# Reshaping a nanobody against UPF0235 protein HOI02_11615

The target was UPF0235 protein HOI02_11615 from a Rhodospirillaceae bacterium, possibly a single domain of it: MGGNAPFSSHKSGVRLSVRLTPKARQAGVYGLALGADGAAYVKAGVSAPAEDGKANRALIKLLARALNLPASSMTIATGAAARHKSIQIVGDVAEIKKRLELFCGELEHE

The starting binder was a 113-residue nanobody (VHH): EVQLVESGGGVVQPGGSLRLSCVASRIDVSSNWMAWYRQTPGNQRDWLATIFGRGIKFYADSVKGRFTVSRDNAKNTVYLQMNSLRPEDTALYYCRDQNDGYWGQGTLVTVSS

The two are predicted to dock like this:
Amino acid sequence: MGGNAPFSSHKSGVRLSVRLTPKARQAGVYGLALGADGAAYVKAGVSAPAEDGKANRALIKLLARALNLPASSMTIATGAAARHKSIQIVGDVAEIKKRLELFCGELEHE
Amino acid sequence: EVQLVESGGGVVQPGGSLRLSCVASRIDVSSNWMAWYRQTPGNQRDWLATIFGRGIKFYADSVKGRFTVSRDNAKNTVYLQMNSLRPEDTALYYCRDQNDGYWGQGTLVTVSS
């Protein structure tokens, strides 16, 4: 199986692939990258440390602001203890995908 | 049903060039992450290039500088321009929709003297 777009439909929403850097000097969404297999993900950093879910909660707040979607619609679906994570975003699939396409199109790539 | 139809494969000498085409139906290439892969017998399909958004492009290291992905949104078509072809580029080449995972049937490229 080759690479995938950084987001896809899943259940009652959309799954988004993210690589998170905890304890970053500057919090924010840094851009898009592809792995060697062509799988795409969003790069992000938060100033919070990795321990006790602090970085994960900060990531959700960051994404909610960036996507203009409620933080309550987002959960860590996989990779809670890993830097590579998937985020489940519950809601109108078509609207969420539209926001993600616009968001990803504005990011730096590489 | 979604269809991806590749064409443009053939036999070419080392150092030659080919342009592959992928015509899509029932998906919009301008709205999707469209990619090219290749496969040699007995191996997994290798990712080569992806195009999405406003024409943002990514390439595998093995083809960077030699291959160029592009598209024509009016024709709903994705292209792969392959230059400086080598015998190791001999493979079955596939177009793929990376959003939902649809594959084409492939077009054969043979690089041989």

The site comprised the target's N-terminal stretch from Met1 to Ser8, a strand-and-loop segment from Leu32 to Gly38, and a helix bearing Lys97, Glu101, Cys104 and Gly105, followed by a tail containing Leu107 and His109. Residues are numbered sequentially along each chain, without an antibody numbering scheme.

All structures and outcomes here were computed, and none was measured. Each design was built on the best one so far, called the baseline, and compared with it. The first baseline was the starting nanobody, which could not be placed reliably on the target.

## Design 1: Trp33→Tyr/Thr50→Pro

Following Trp33→Tyr/Thr50→Pro, the complex showed impaired predicted binding. The replacements put a smaller, more polar ring in the binder's CDR1 and a proline at the start of CDR2. Proline restricts the backbone and removes a hydrogen-bond donor, but with neither complex placed reliably, the loss could not be traced to either change. Both were dropped.

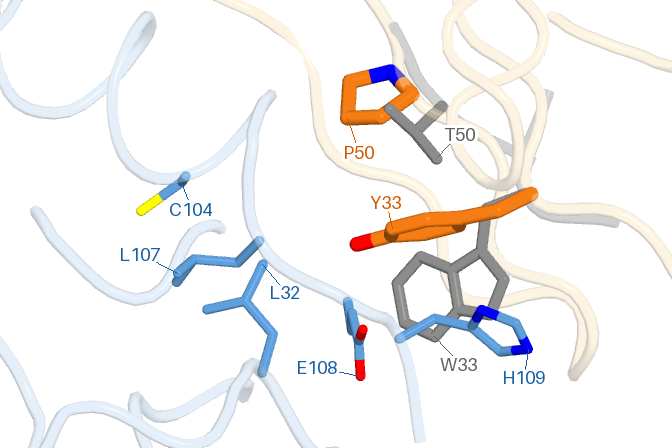
Trp33→Tyr/Thr50→Pro near target Leu32, Cys104, Leu107 and His109, with the old binder laid onto the new pose, old side chains in gray, new ones in orange and target residues in blue. The close-ups each come from a single predicted structure, whose polar contacts are dashed; a bond that most other predictions lack is treated as absent in the text.

## Design 2: Ser30→Tyr

The thing to know about Ser30→Tyr is that it weakened the predicted interaction. A small polar side chain in CDR1 became a bulky aromatic one. The binder's position was uncertain before and after, leaving no contacts to explain the result. Ser30 stayed.

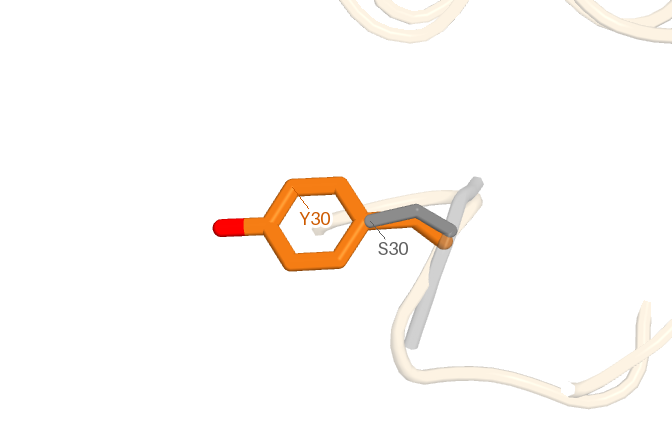
Ser30→Tyr, with no target residue near enough to be drawn.

## Design 3: Gln98→Arg

Gln98→Arg rendered the binder less sticky toward the target in the model. It exchanged a neutral amide in CDR3 for a longer, positively charged group. The docking remained ambiguous, so the effects of size and charge could not be read from it. Gln98 was retained.

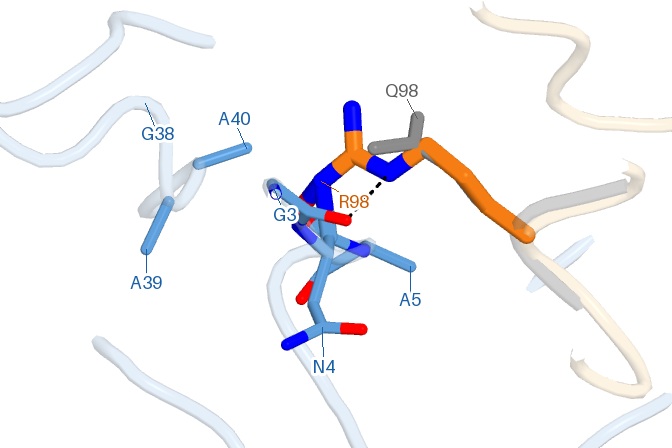
Gln98→Arg near target Gly3, Asn4, Ala5 and Gly38, with the old binder superimposed on the new pose.

## Design 4: Gly55→Asp

After Gly55→Asp, the binder was expected to bind more tightly. It now settled into a defined position on the target, although Asp55, in CDR2, made no lasting contact of its own. The benefit may have been indirect: aspartate is less flexible than glycine and suits many tight turns, so it could have steadied the loop. This design became the baseline.

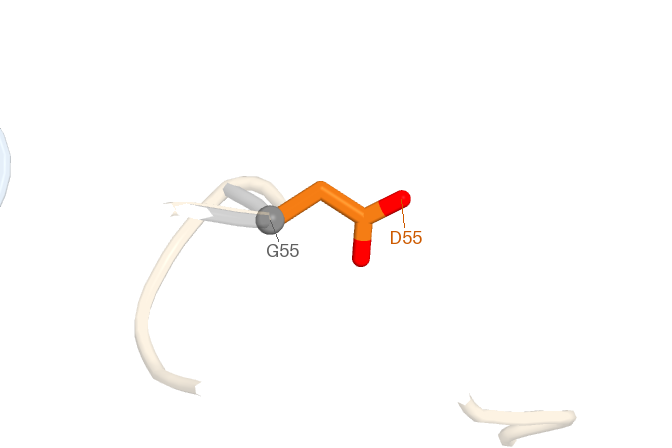
Gly55→Asp, with no target residue within drawing range.

## Design 5: Asp100→Ala

The predicted binding outcome for Asp100→Ala, relative to the baseline, was a large loss. The binder's Asp100, in CDR3, had only grazed target Lys97, yet without it the complex was no longer well defined. So light a contact hardly explains the size of the effect. The carboxylate may have offered longer-range attraction to the lysine or supported the shape of CDR3. Asp100 was kept.

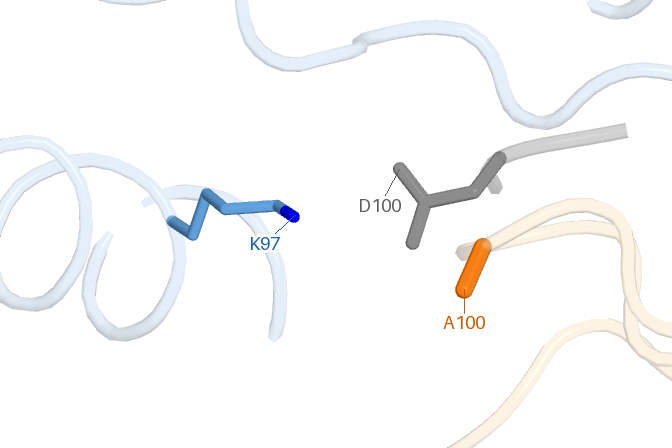
Asp100→Ala beside target Lys97.

## Design 6: Gln98→Leu

Set against the baseline, Gln98→Leu came out far worse in predicted binding. The binder's Gln98 had rested against target Gly3 and Asn4, hydrogen-bonded to the backbone of Gly3, and formed a backbone-to-backbone hydrogen bond with Ala5. With leucine, no dependable arrangement emerged.

Exposed backbone offers polar partners that a hydrocarbon side chain cannot satisfy. Since arginine had also fared poorly, the position seemed to suit a neutral amide of glutamine's size. The baseline stood.

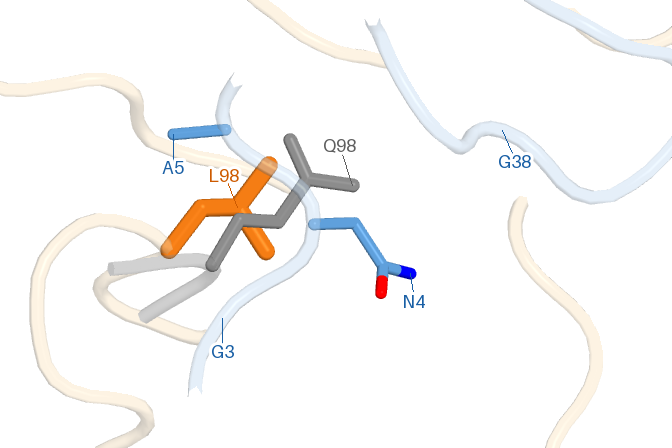
Gln98→Leu among target Gly3, Asn4, Ala5 and Gly38.

## Design 7: Arg54→Leu

Following Arg54→Leu, the complex showed essentially unchanged predicted binding. Arg54, in the binder's CDR2, had just brushed target Gly105, and leucine found no regular partner. Losing the positive charge at little cost suggested that this side chain was peripheral. With nothing gained, Arg54 remained.

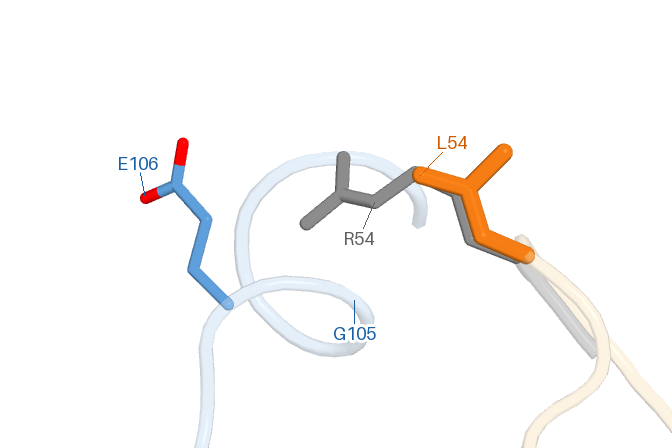
Arg54→Leu near target Gly105 and Glu106.

## Design 8: Trp33→Met

The thing to know about Trp33→Met is that it greatly weakened the modelled interaction. The binder's Trp33 had lain against target Ala5, Pro6, Leu32 and Ala40, a nonpolar patch joining the N-terminal stretch to the middle segment. With methionine, the binder's placement became uncertain.

Methionine is hydrophobic too, but it is slender and flexible. The patch probably needed a broad, rigid face, particularly against the proline ring. The replacement was discarded.

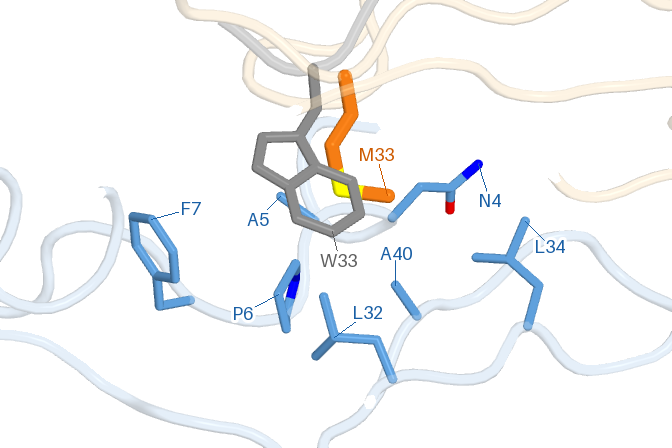
Trp33→Met facing target Ala5, Pro6, Leu32 and Ala40.

## Design 9: Phe52→Tyr/Arg54→Phe

In the prediction, Phe52→Tyr/Arg54→Phe made the binder less sticky. In the baseline's CDR2, Phe52 had leaned on target Leu32, while Arg54 had only skimmed target Gly105. The variant had no trustworthy binding geometry.

A hydroxyl added at position 52 could be costly in nonpolar surroundings, and position 54 had already tolerated leucine. That made tyrosine the likelier cause, but neither replacement was tested alone. Neither was carried forward.

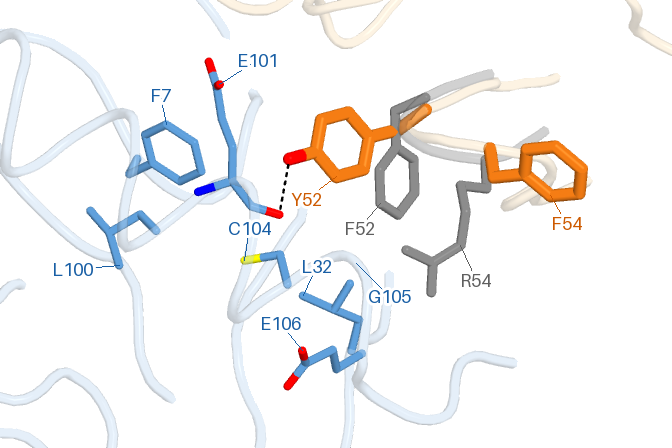
Phe52→Tyr/Arg54→Phe near target Leu32, Glu101, Cys104 and Gly105.

## Design 10: Ile56→Val/Gln98→Leu

After Ile56→Val/Gln98→Leu, the binder was expected to bind much more loosely. The binder's Ile56, in CDR2, had sat against target His109, and Gln98 had engaged target Gly3, Asn4 and Ala5. The variant could not be docked convincingly. Gln98→Leu alone had caused a similarly large loss, so this design revealed little about shortening position 56. Both replacements were set aside.

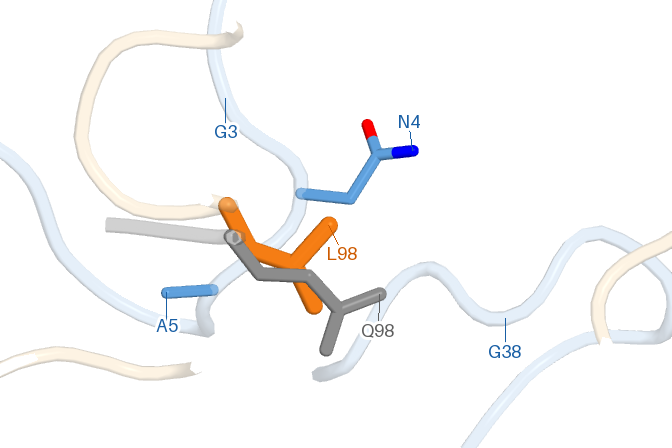
The Gln98→Leu replacement of this pair, near target Gly3, Asn4, Ala5 and Gly38.

## Design 11: Phe52→Val

Compared with the baseline, the computed outcome for Phe52→Val was a large loss. The binder's phenyl ring had reached target Leu32, and with valine the complex lost its definition. Valine kept the nonpolar character but offered much less reach and surface, suggesting that this position had to fill space as well as exclude water. Phe52 stayed.

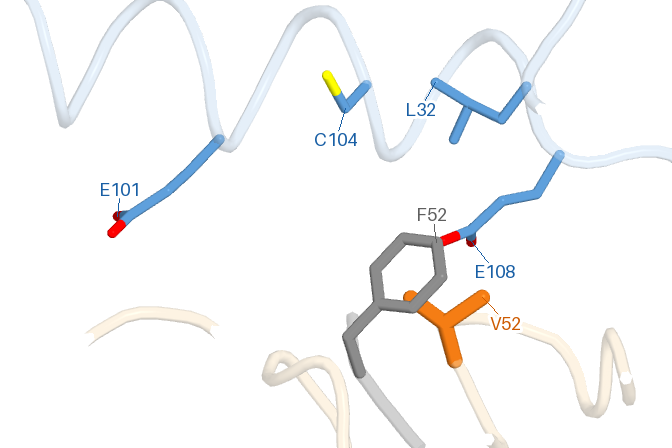
Phe52→Val near target Leu32, Glu101, Cys104 and Glu108.

## Design 12: Arg54→Tyr

Arg54→Tyr was about equivalent to the baseline in predicted binding. The faint contact between the binder's Arg54 and target Gly105 disappeared, and tyrosine formed no consistent one. Nearby, the binder's Phe52 picked up a contact with target Cys104, without a net benefit. Charged, aliphatic and aromatic side chains had now performed alike at position 54, and the baseline was unchanged.

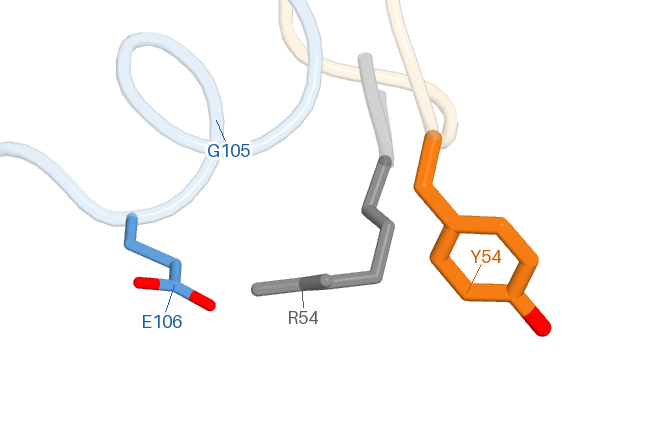
Arg54→Tyr near target Gly105 and Glu106.

## Design 13: Asp55→Ser

Following Asp55→Ser, predicted binding was impaired. The binder's Asp55 had no persistent partner on the target, yet serine left the docking unresolved, so direct contacts did not explain the loss. Aspartate had now outperformed both glycine and serine, perhaps through its charge or its influence on the CDR2 turn. It was retained.

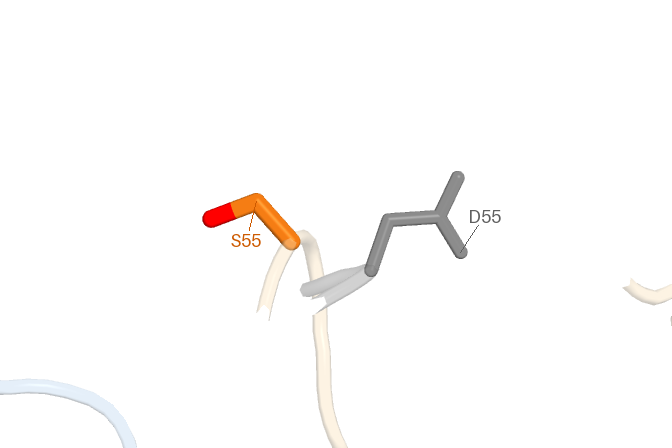
Asp55→Ser, with the variant laid onto the earlier design's pose and no target residue close enough to show.

## Design 14: Phe58→His

The thing to know about Phe58→His is that it sharply weakened the predicted interaction. The binder's Phe58, in CDR2, had nestled against target Leu34, His109 and Glu110, spanning the middle segment and the tail. With histidine, the model gave no reliable complex. The smaller, more polar ring probably covered Leu34 less well and was harder to strip of water. Phe58 was kept.

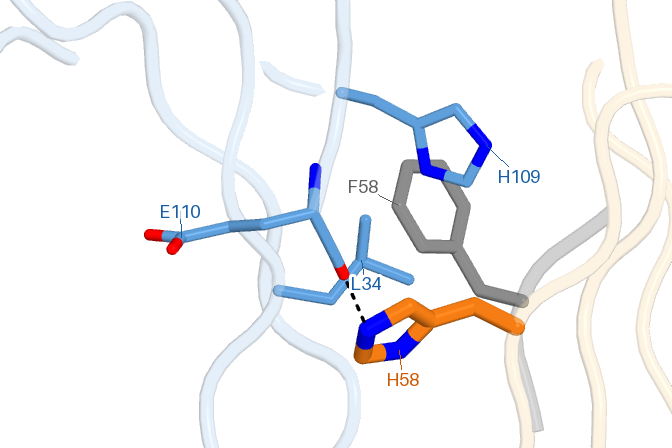
Phe58→His beside target Leu34, His109 and Glu110.

## Design 15: Ile56→Lys

Ile56→Lys rendered the binder far stickier in the model. Where isoleucine had contacted target His109, lysine lay along target Leu32 and Gly105 and hydrogen-bonded to the backbone of Gly105 and Leu107.

These backbone groups sit where the target's helix ends. Carbonyl oxygens at a helix's C-terminal end lack their usual partners, so a positively charged donor plausibly suited the spot, while lysine's hydrocarbon stem supplied nonpolar contact.

Elsewhere, the binder's Thr50 gained contact with target Leu34, its Phe52 shifted from target Leu32 to Cys104, and its Gln98 stopped resting on target Gly3. This design became the baseline.

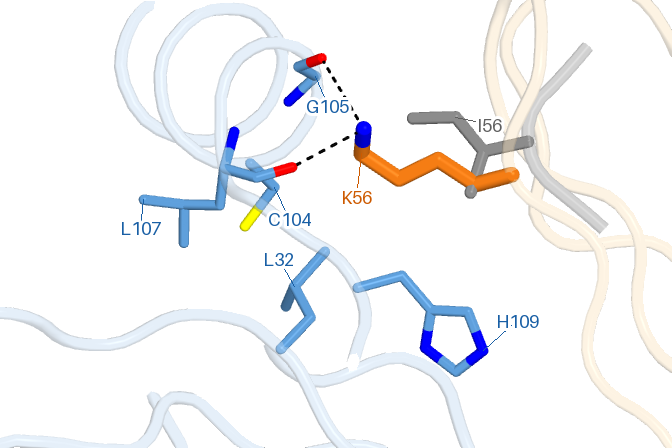
Ile56→Lys among target Leu32, Cys104, Gly105, Leu107 and His109.

## Design 16: Lys57→Leu

After Lys57→Leu, the binder was expected to bind more loosely. Lys57, in CDR2, had made only glancing contact with target His109, whereas Leu57 hydrogen-bonded to it through the binder's backbone. The binder's Gln98 also gained contact with target Ala5, but its Thr50 lost contact with target Leu34.

That loss, or the removal of a charge near the target's acidic tail, may have outweighed the gains, although the contacts did not settle the matter. Lys57 remained.

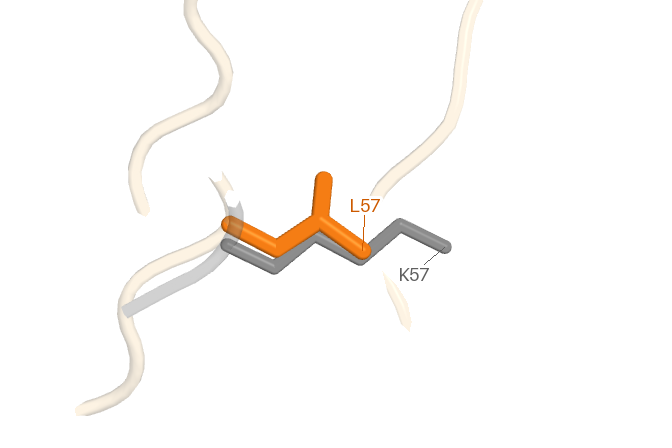
Lys57→Leu, with no target residue lying close enough to appear.

## Design 17: Trp33→Phe/Arg96→Met

The predicted outcome for Trp33→Phe/Arg96→Met, relative to the baseline, was a large gain. The binder's Phe33 kept tryptophan's contacts with target Ala5, Pro6 and Leu32, giving up only Ala40. In CDR3, Arg96 had hydrogen-bonded to target Asn4 and the backbone of Gly3, whereas Met96 touched both only lightly.

Other binder residues took up polar roles. Framework Tyr37 gained a hydrogen bond to the backbone of target Asp37, and Gln98 gained one to target Asn4, along with contact with Ala5. Two less bulky side chains may have let the surfaces fit more closely while preserving an aromatic face at position 33. Neither replacement was tested alone, so the credit belonged to the pair, and both were carried forward.

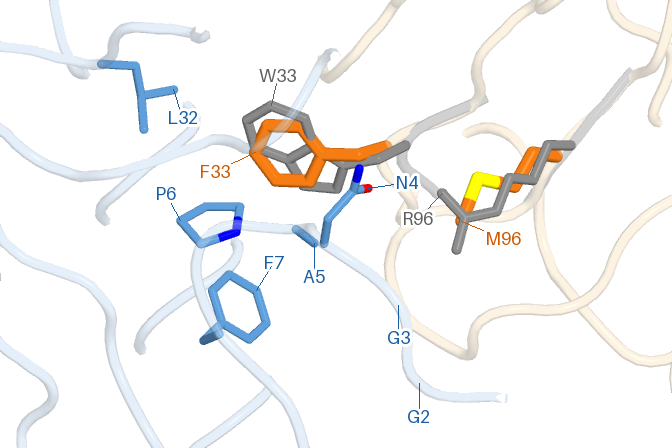
Trp33→Phe/Arg96→Met near target Gly3, Asn4, Ala5, Pro6 and Leu32.

## The resulting nanobody

Design 17 was the best overall, carrying Trp33→Phe/Gly55→Asp/Ile56→Lys/Arg96→Met. Its predicted binding was far better than that of the starting nanobody, and its interface was modelled with confidence.

Its sequence was: EVQLVESGGGVVQPGGSLRLSCVASRIDVSSNFMAWYRQTPGNQRDWLATIFGRDKKFYADSVKGRFTVSRDNAKNTVYLQMNSLRPEDTALYYCMDQNDGYWGQGTLVTVSS

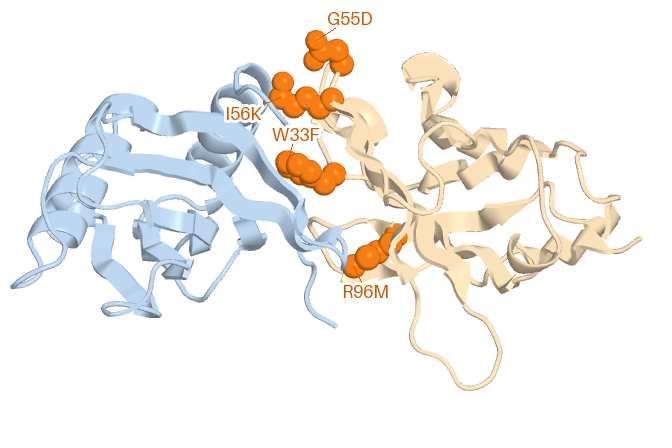
The whole final complex, with the target in pale blue, the binder in pale orange and side chains that differ from the start as orange spheres.

## What this target wants from a binder

The predictions favored aromatic cover for the target's nonpolar surfaces. In the final model, the binder's Phe33 covered target Ala5, Pro6 and Leu32, Phe52 met the helix at Glu101, Cys104 and Gly105, and Phe58 spanned Leu32, Leu34 and His109. The binder's framework Trp47, never varied, lay against target Leu34, Asp37 and Gly38, with Thr50 adding to the cover of Leu34.

They also favored polar groups that reached exposed target backbone. The binder's Lys56 supplied a long, positive donor for target Gly105 and Leu107. Its Gln98 hydrogen-bonded with target Asn4, Ala5 and Gly38, and its Tyr37 with target Asn4 and Asp37, while neighboring Asn99 rested on target Ala5. Methionine at binder position 96 was favored in combination with Phe33.

The predictions argued against trading the binder's rings at 33 and 52 for methionine and valine respectively, placing a more polar ring at 58, or replacing Gln98 with leucine or arginine. They also favored keeping Asp55, Lys57 and Asp100 despite little or no direct contact. Position 54, by contrast, accepted quite different side chains with little change in predicted binding.